# Building a Helical Binder for a DUF1284 Protein

The target is a DUF1284 domain-containing protein from Oscillospiraceae, and the binder is a 78-residue minibinder.

Target sequence: MSGPLPLRPHHALCLRFFVGKGYGDDFVSGMAAVQNRLREHPDGRVVLTGGADRVCARCPNNAGGVCASAEKSSRYDEKCLSAFGLSLGQILTWSELEKIAQRVVLSPAARAAVCSDCRWDSVCREQQEKIRASR

Starting binder: SSSEYEREMRTIRKIMEAYMENYPKYSERLREMKRAGASYRERNEYLVKVARELAKEKGLEVTEPLLRATAIMMMMMN

Folding the sequences together gives this model.
């Protein structure tokens, strides 16, 4: 098949908290499609990218492949890479990446260090607590 | 829960206090790295090492995610 699926680092984290909320119906459908693809192919490869990925394709902030709030989303990507201990261009299976992201998901302070000024912080914090309670 | 967040933050604050006690040393090293072309990622990995060393010196048991969270906070100060 084609090469690994491009995925922005902060989308790898946000997908762990996704419950059908977002900027609008097109974004929500795009996020769900990426989530379903990754679930169906846990050994599928992803490449960590700084550019727009398939989640970005349905985002209302996407201006022709470039995020309208690129500075802010790039900061989240940098923090996620730091929290994961990974680099742009790195290729992993989704299963491997999900395990790394799970360590952040299980730590309230680690998630907050990455996401506390995010528009969706309260939604993700609530989901984090549910995930932590269910482990 | 919020109590786990508070426990984690207390640990992070102890490391941050130790970091601030010698901040000019760390800040100068980061500036040198930046002048030498070190990426954000390389500078962050240096601060992960610093956070790990400070946690050890203070006798703190710290998970890798918390060390990395601490380094992110250190980067925000520089």
């Amino acid at each position: 098949m084609s090469g690994p699926l491009p995925l922005r680092p902060h989308h790898a984290l946000c997908l762990r908290f996704f419950v059908g909320k977002g900027y609008g119906d097109d974004f929500v459908s795009g996020m769900a499609a990426v989530q379903n693809r990754l679930r169906e192919h846990p050994d599928g490869r992803v490449v960590l990218t700084g550019g727009a990925d398939r989640v970005c394709a349905r985002c209302p902030n996407n201006a022709g492949g470039v995020c309208a709030s690129a500075e802010k989303s790039s900061r989240y990507d940098e923090k996620c890479l730091s929290a994961f201990g990974l680099s742009l261009g790195q290729i992993l299976t989704w299963s491997e990446l999900e395990k790394i992201a799970q360590r952040v998901v299980l730590s309230p302070a680690a998630r907050a260090a990455v996401c506390s000024d995010c528009r969706w912080d309260s939604v993700c914090r609530e989901q984090q607590e549910k995930i932590r309670a269910s482990r | 829960s919020s109590s786990e967040y508070e426990r984690e933050m207390r640990t992070i604050r102890k490391i941050m206090e130790a970091y601030m006690e010698n901040y000019p040393k760390y800040s100068e090293r980061l500036r040198e790295m930046k002048r030498a072309g070190a990426s954000y990622r390389e500078r962050n990995e240096y601060l992960v090492k610093v956070a790990r060393e400070l946690a050890k010196e203070k006798g703190l048991e710290v998970t890798e995610p918390l060390l990395r969270a601490t380094a992110i906070m250190m980067m925000m100060m520089n």

Every structure and every effect described below was computed, with a structure prediction model judging each interface; nothing was measured, and whether any of these designs really binds is unknown.

## Helix 2 beside the target's S82–S87 stretch

The first candidate carried two swaps, I12L in the binder's helix 1 and R41E in its helix 2. It scored far below the starting design, which therefore remained the best design so far. In that design, R41's side chain hydrogen-bonded to the backbone of the target's G85 and L86 and lay against both residues, while I12 made only slight contact with the target's A109. The model gave no trustworthy placement for the altered binder, so the new contacts cannot be read. Replacing a positive side chain with a negative one probably disrupted the loop contact, but with two swaps made together the blame cannot be assigned.

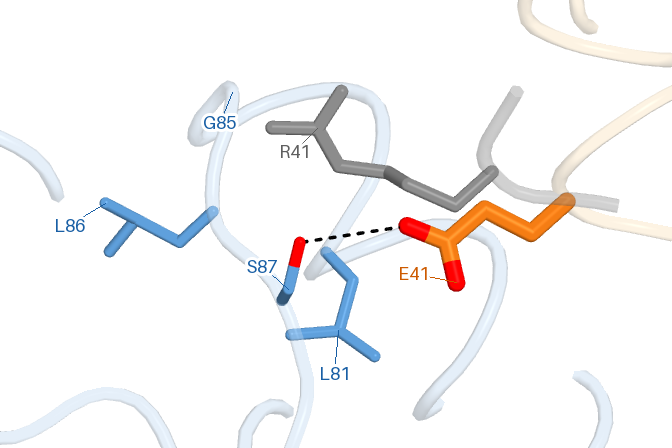
Close-up of R41E, with the old side chain in gray, the new one in orange and the target's L81, G85, L86 and S87 in blue. The close-ups each come from a single predicted structure, whose polar contacts are dashed; the text counts only contacts that most of the models share.

The next candidate made a single swap in helix 2, N44S. It came out ahead in the prediction and became the best design so far. N44 had both hydrogen-bonded to the target's S82 and packed against it; S44 kept the hydrogen bond and gave up the packing. Elsewhere, the binder's R41 gained contact with the target's L81, and its M73 with A113. A plausible reading is that the smaller polar side chain preserved the useful bond while letting its neighbors settle closer.

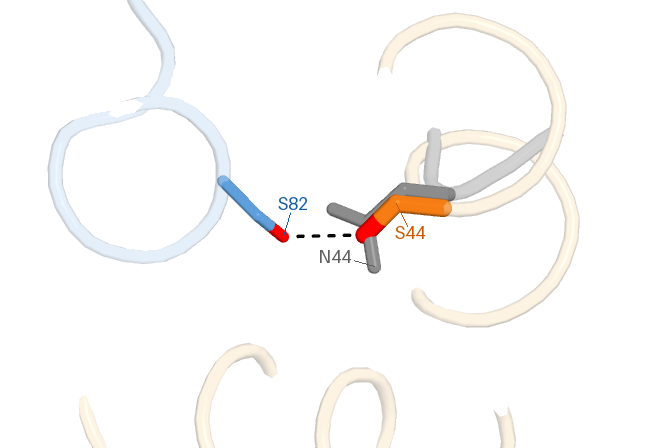
Close-up of N44S beside the target's S82.

## Position 65 and its partners across the interface

Two swaps were then combined: Y23R in helix 1 and P65V at the start of helix 3. Predicted binding was improved, and both swaps were carried forward. Position 23 had no steady contact with the target before or after. At position 65, proline had rested on the target's R103, whereas valine packed against V104. Pairing one nonpolar side chain with another is a likely source of the gain, though the two swaps were never separated.

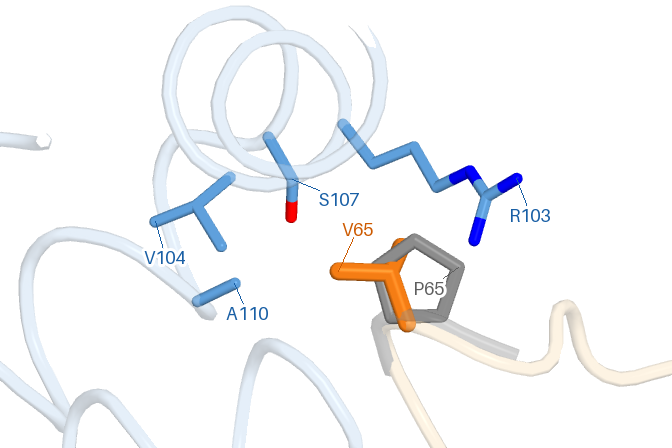
Close-up of P65V, with the target's R103, V104, S107 and A110.

The following candidate changed three positions at once: E4Q in helix 1, R41Q in helix 2 and V65L in helix 3. Its predicted binding was essentially unchanged, and the best design so far stayed in place. Q4 kept its packing on the target's P108, lost that on R132 and hydrogen-bonded to the backbone of L106. Q41 kept a hydrogen bond to the backbone of L86 but lost the one to G85, along with its packing. L65 reached R103, V104 and A110, where V65 had touched V104 alone, and the binder's M9 gained contact with A109. The gains and losses may simply have offset one another.

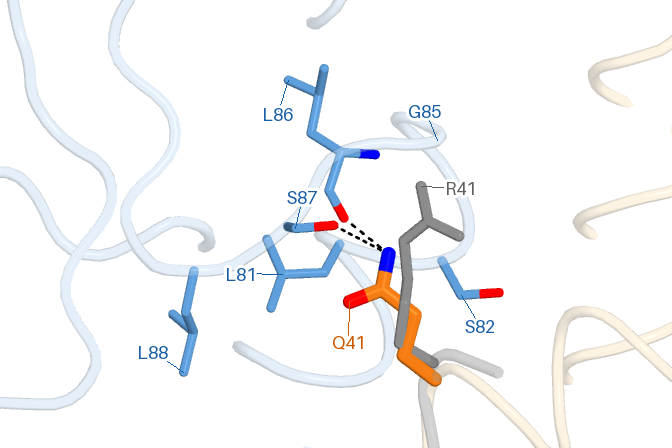
Close-up of R41Q, with the target's L81, S82, G85, L86, S87 and L88.

Next, R41Q was paired with V62A, a swap in the loop before helix 3. This candidate scored far below the best design so far and was not kept. R41 had been bonded to the backbone of the target's G85 and L86 and packed on L81, G85 and L86; V62 had no steady contact with the target. No reliable pose came back for the pair. Since V62 did not touch the target, the contacts leave the size of the drop unexplained.

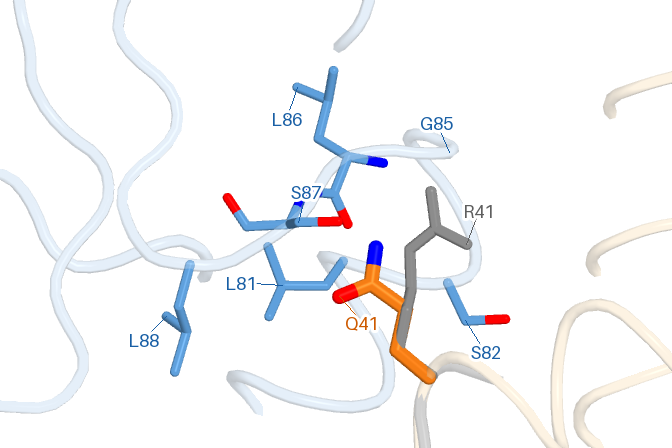
Close-up of R41Q, laid onto the earlier design's pose, with the target's L81, S82, G85, L86, S87 and L88.

## Polar side chains on helices 1 and 2

Another triple followed: E8R in helix 1, Y40W in helix 2 and L66M in helix 3. Predicted binding was far reduced, and the best design so far was retained. E8 had hydrogen-bonded to the target's S107 and to the backbone of A109, packing on both residues. Y40 had rested on E78, and L66 had only grazed S107 and A109. The model could not place the new version with confidence. Reversing the charge at position 8 may have broken up a well-connected contact, but no single swap was isolated here.

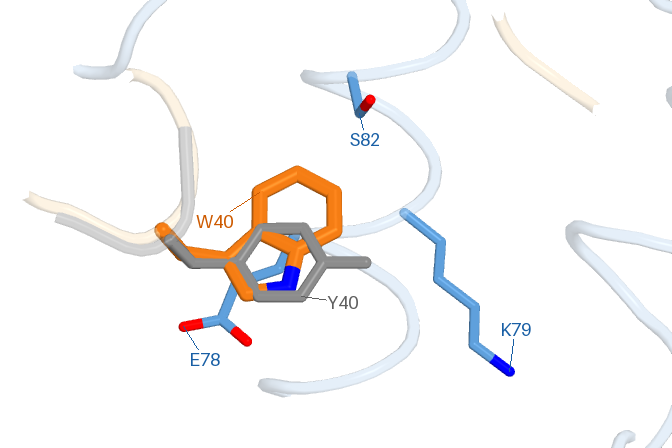
Close-up of Y40W, laid onto the earlier design's pose, with the target's E78, K79 and S82.

R41Q was then tried by itself. It scored level with the best design so far, which was left as it was. Q41 gave up the hydrogen bonds to the backbone of the target's G85 and L86 but formed others to the backbone of E78 and S82, and it still packed on L81. Glutamine is uncharged yet polar, which probably let it find substitute bonds. The result also bears on the earlier pairing with V62A: R41Q alone did not reproduce that large drop, so V62A, or the combination, seems to have mattered.

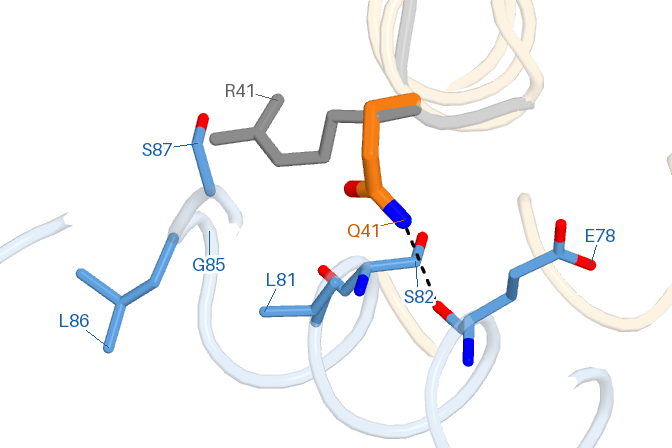
Close-up of R41Q, with the target's E78, L81, S82, G85, L86 and S87.

## Helix 1 near P108 and R132

The swap E4W, near the start of helix 1, came next. It came out behind in the prediction and was dropped. Both the original glutamate and the new tryptophan packed on the target's P108 and R132, so the contacts do not account for the loss. Tryptophan's much greater bulk is one possible cause.

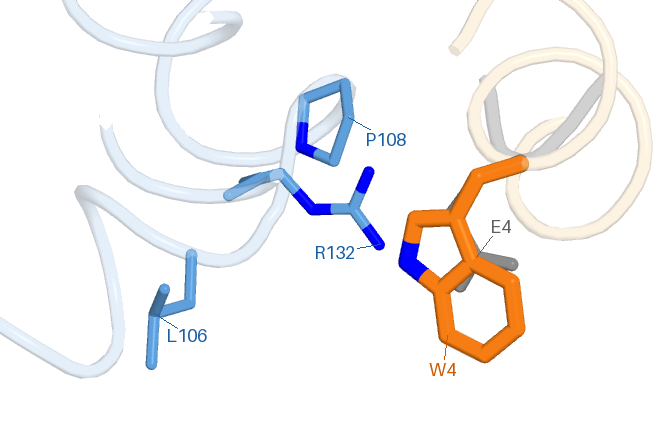
Close-up of E4W, with the target's L106, P108 and R132.

At the same position, E4D was tested alone. Predicted binding was about the same, and the swap was not carried forward. D4 formed a salt bridge with the target's R132 and still packed on it, but no longer packed on P108. Aspartate keeps the negative charge on a shorter side chain, so it likely exchanged one contact for another of similar worth.

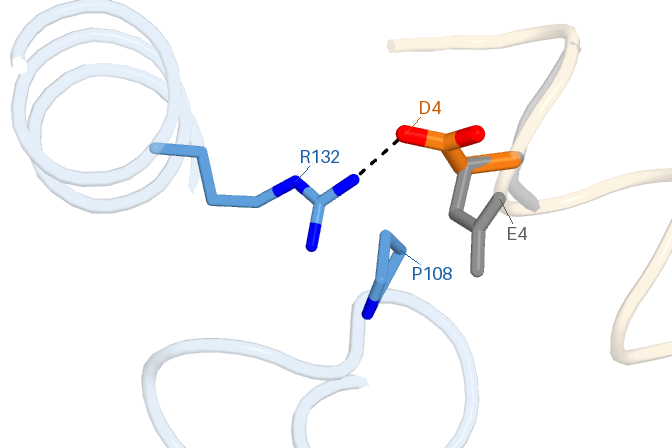
Close-up of E4D, with the target's P108 and R132.

## Helix 3 against the target's alanines

A single swap in helix 3, A69I, was next. It scored far below the best design so far, which did not change. A69 had packed against the target's A110, and with isoleucine in its place the model offered no pose worth trusting. The natural inference is size: a small side chain facing another small one may leave no space for a larger group.

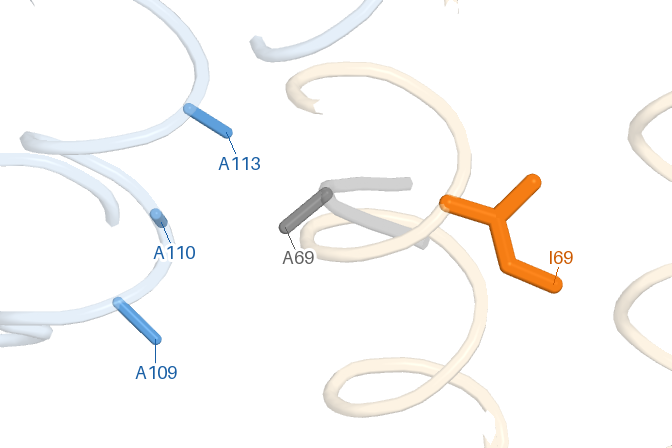
Close-up of A69I, laid onto the earlier design's pose, with the target's A109, A110 and A113.

Three helix 3 swaps were then made together: R68L, A69Y and I72W. The candidate came out far behind in the prediction, and none of the three was kept. R68 had hydrogen-bonded to the backbone of the target's S82 and packed on A83; A69 had met A110; I72 had packed on K79, S82, A83 and A113. Again no dependable pose emerged. The bulk of A69Y could be enough to explain this, given the result for A69I, but the effects of R68L and I72W remain unknown.

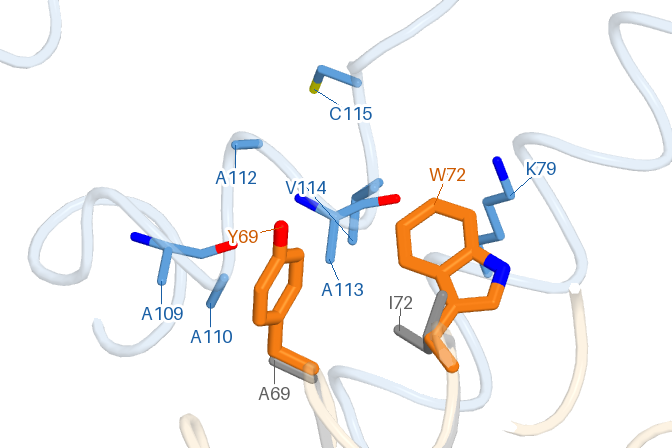
Close-up of I72W and A69Y, laid onto the earlier design's pose, with the target's K79, A109, A110, A112, A113, V114 and C115.

The next candidate joined E8V in helix 1 with S44L in helix 2. Its predicted binding was far reduced, so the best design so far stood. E8 had held hydrogen bonds to the target's S107 and to the backbone of A109, and S44 had held one to S82. The model did not settle on a believable arrangement for the new pair. Neither valine nor leucine has a side chain that can hydrogen-bond, so both bonding sites were probably lost, though their separate costs cannot be told apart.

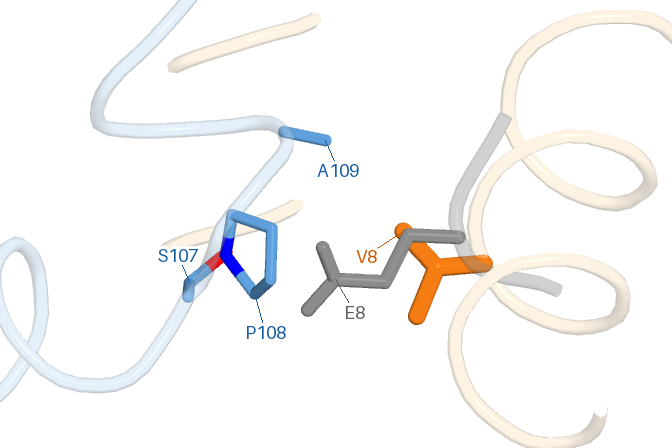
Close-up of E8V, laid onto the earlier design's pose, with the target's S107, P108 and A109.

## Positions 41 and 40 on helix 2

E4D returned, now alongside R41M and L66V. This candidate scored below the best design so far and was set aside. D4 again formed its salt bridge with the target's R132, and V66, like L66 before it, made little contact. M41 packed on L81 and S82 but lost both hydrogen bonds to the backbone of G85 and L86. Because E4D alone had made no difference, the loss more likely lies with R41M, whose nonpolar side chain cannot replace those bonds, or with L66V.

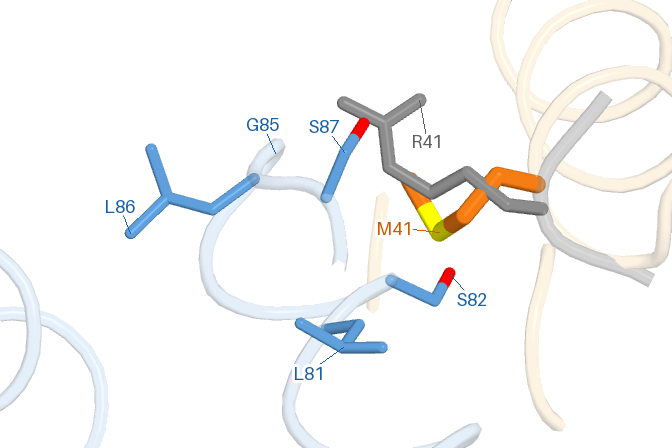
Close-up of R41M, with the target's L81, S82, G85, L86 and S87.

Position 41 was then changed alone, as R41H. Predicted binding was reduced, and arginine was kept. H41 made only faint contact with the target's L86 and S87, with none of arginine's hydrogen bonds to the loop backbone. The binder's E4 gained a salt bridge with R132, while its V65 lost its packing on V104. The missing loop bonds are the likeliest reason for the decline.

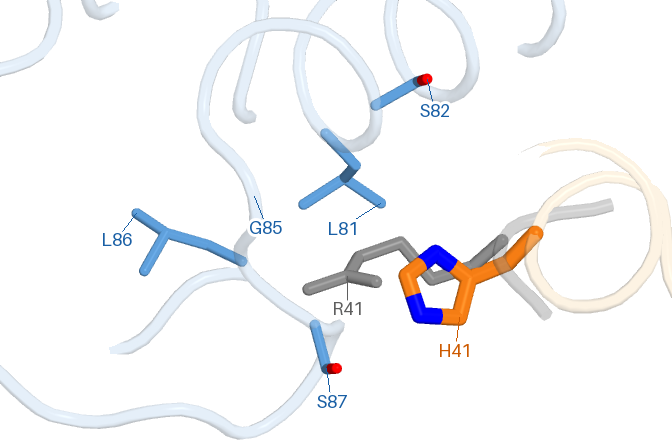
Close-up of R41H, with the target's L81, S82, G85, L86 and S87.

The next candidate combined E28K in helix 1, Y40R in helix 2 and M77A near the end of helix 3. It scored above the best design so far and took its place, with all three swaps carried forward. Positions 28 and 77 had no steady contact with the target in either version. R40 kept the packing on E78 that Y40 had made and added a salt bridge to it, and the binder's M9 gained contact with A109. The new pairing of opposite charges probably helped, although the other two swaps may have contributed.

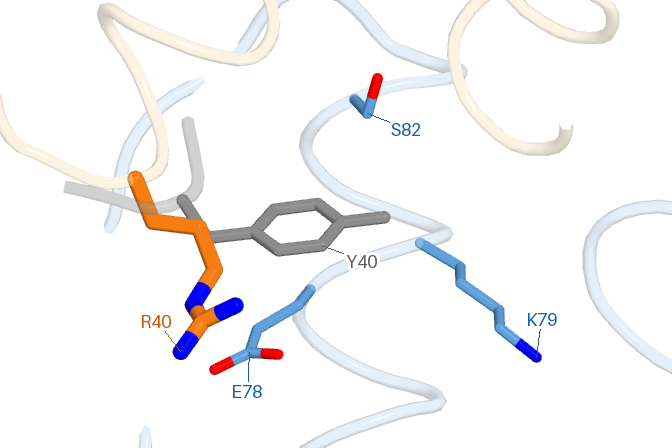
Close-up of Y40R, with the target's E78, K79 and S82.

On this new background, R41Q was combined with T11L in helix 1. The prediction showed no real change, and the best design so far was kept. R41 now hydrogen-bonded to S87 as well as to the backbone of G85 and L86. Q41 retained the bonds to S87 and to the backbone of L86, losing only the one to G85. Position 11 had no steady target contact either way. The bonds that survived may explain why so little changed.

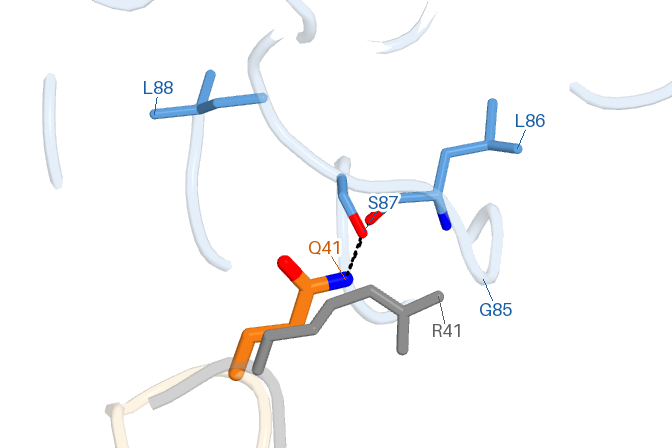
Close-up of R41Q, with the target's G85, L86, S87 and L88.

## The binder's N-terminal end

E4A was tried next, alone. Predicted binding was about the same, and the swap was not adopted. Where E4 had packed on the target's P108 and R132, the small A4 scarcely met either. This suggests that E4's contacts contribute little to the predicted interface.

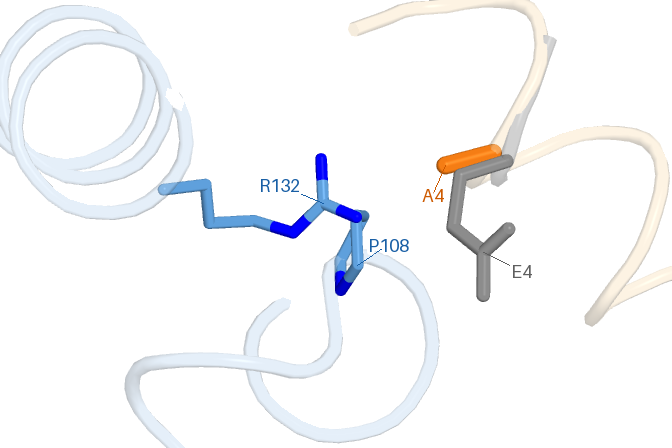
Close-up of E4A, with the target's P108 and R132.

The last candidate paired S1D, at the very start of the chain, with M76Q in helix 3. It scored level with the best design so far, which again stayed as it was. S1 had made only passing contact with the target's P108 and R132; D1 formed a salt bridge with R132. Meanwhile Q76 lost most of the packing that M76 had made on K79. The new charge pairing may have balanced that loss.

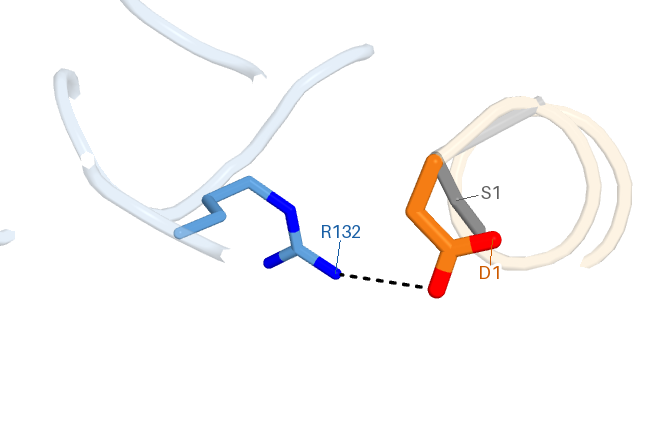
Close-up of S1D beside the target's R132.

## What this target wants from a binder

The overall best was thus the design that gained E28K, Y40R and M77A on top of N44S, Y23R and P65V. Its predicted binding was far better than that of the starting design.

Final binder: SSSEYEREMRTIRKIMEAYMENRPKYSKRLREMKRAGASRRERSEYLVKVARELAKEKGLEVTEVLLRATAIMMMMAN

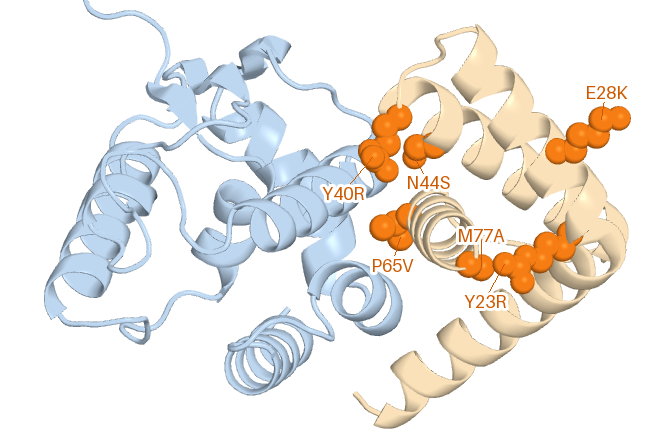
The whole final complex, with the target in pale blue, the binder in pale orange and the side chains that differ from the start as orange spheres.

The predictions favor a binder whose helix 3 lies close to the target's alanines. Position 69 should stay small: isoleucine alone was very costly there. I72, packed on K79, S82, A83 and A113, and R68, bonded to the backbone of S82, are sensible to keep, but they were changed only together with A69, so their own importance is untested. At position 65, a modest nonpolar side chain suits V104. Valine arrived with a gain shared with Y23R, and leucine was tolerated in company.

On helix 2, position 41 needs a polar side chain that can hydrogen-bond to the target around G85, L86 and S87. Arginine and glutamine scored alike, histidine did worse, and methionine and glutamate appeared only in weaker combinations. A small hydroxyl side chain at position 44 suits S82. Near E78, a positive charge at position 40 looks favorable, though that evidence comes from a combined change.

On helix 1, E8 is best left alone, since both candidates that replaced it fell far behind, each with other swaps present. Position 4 is forgiving of alanine and aspartate but not of tryptophan. The things to avoid are bulk at position 69, the loss of polar bonding at position 41, and the assumption that residues without target contacts can be changed freely: V62A took part in a large drop that R41Q alone did not cause.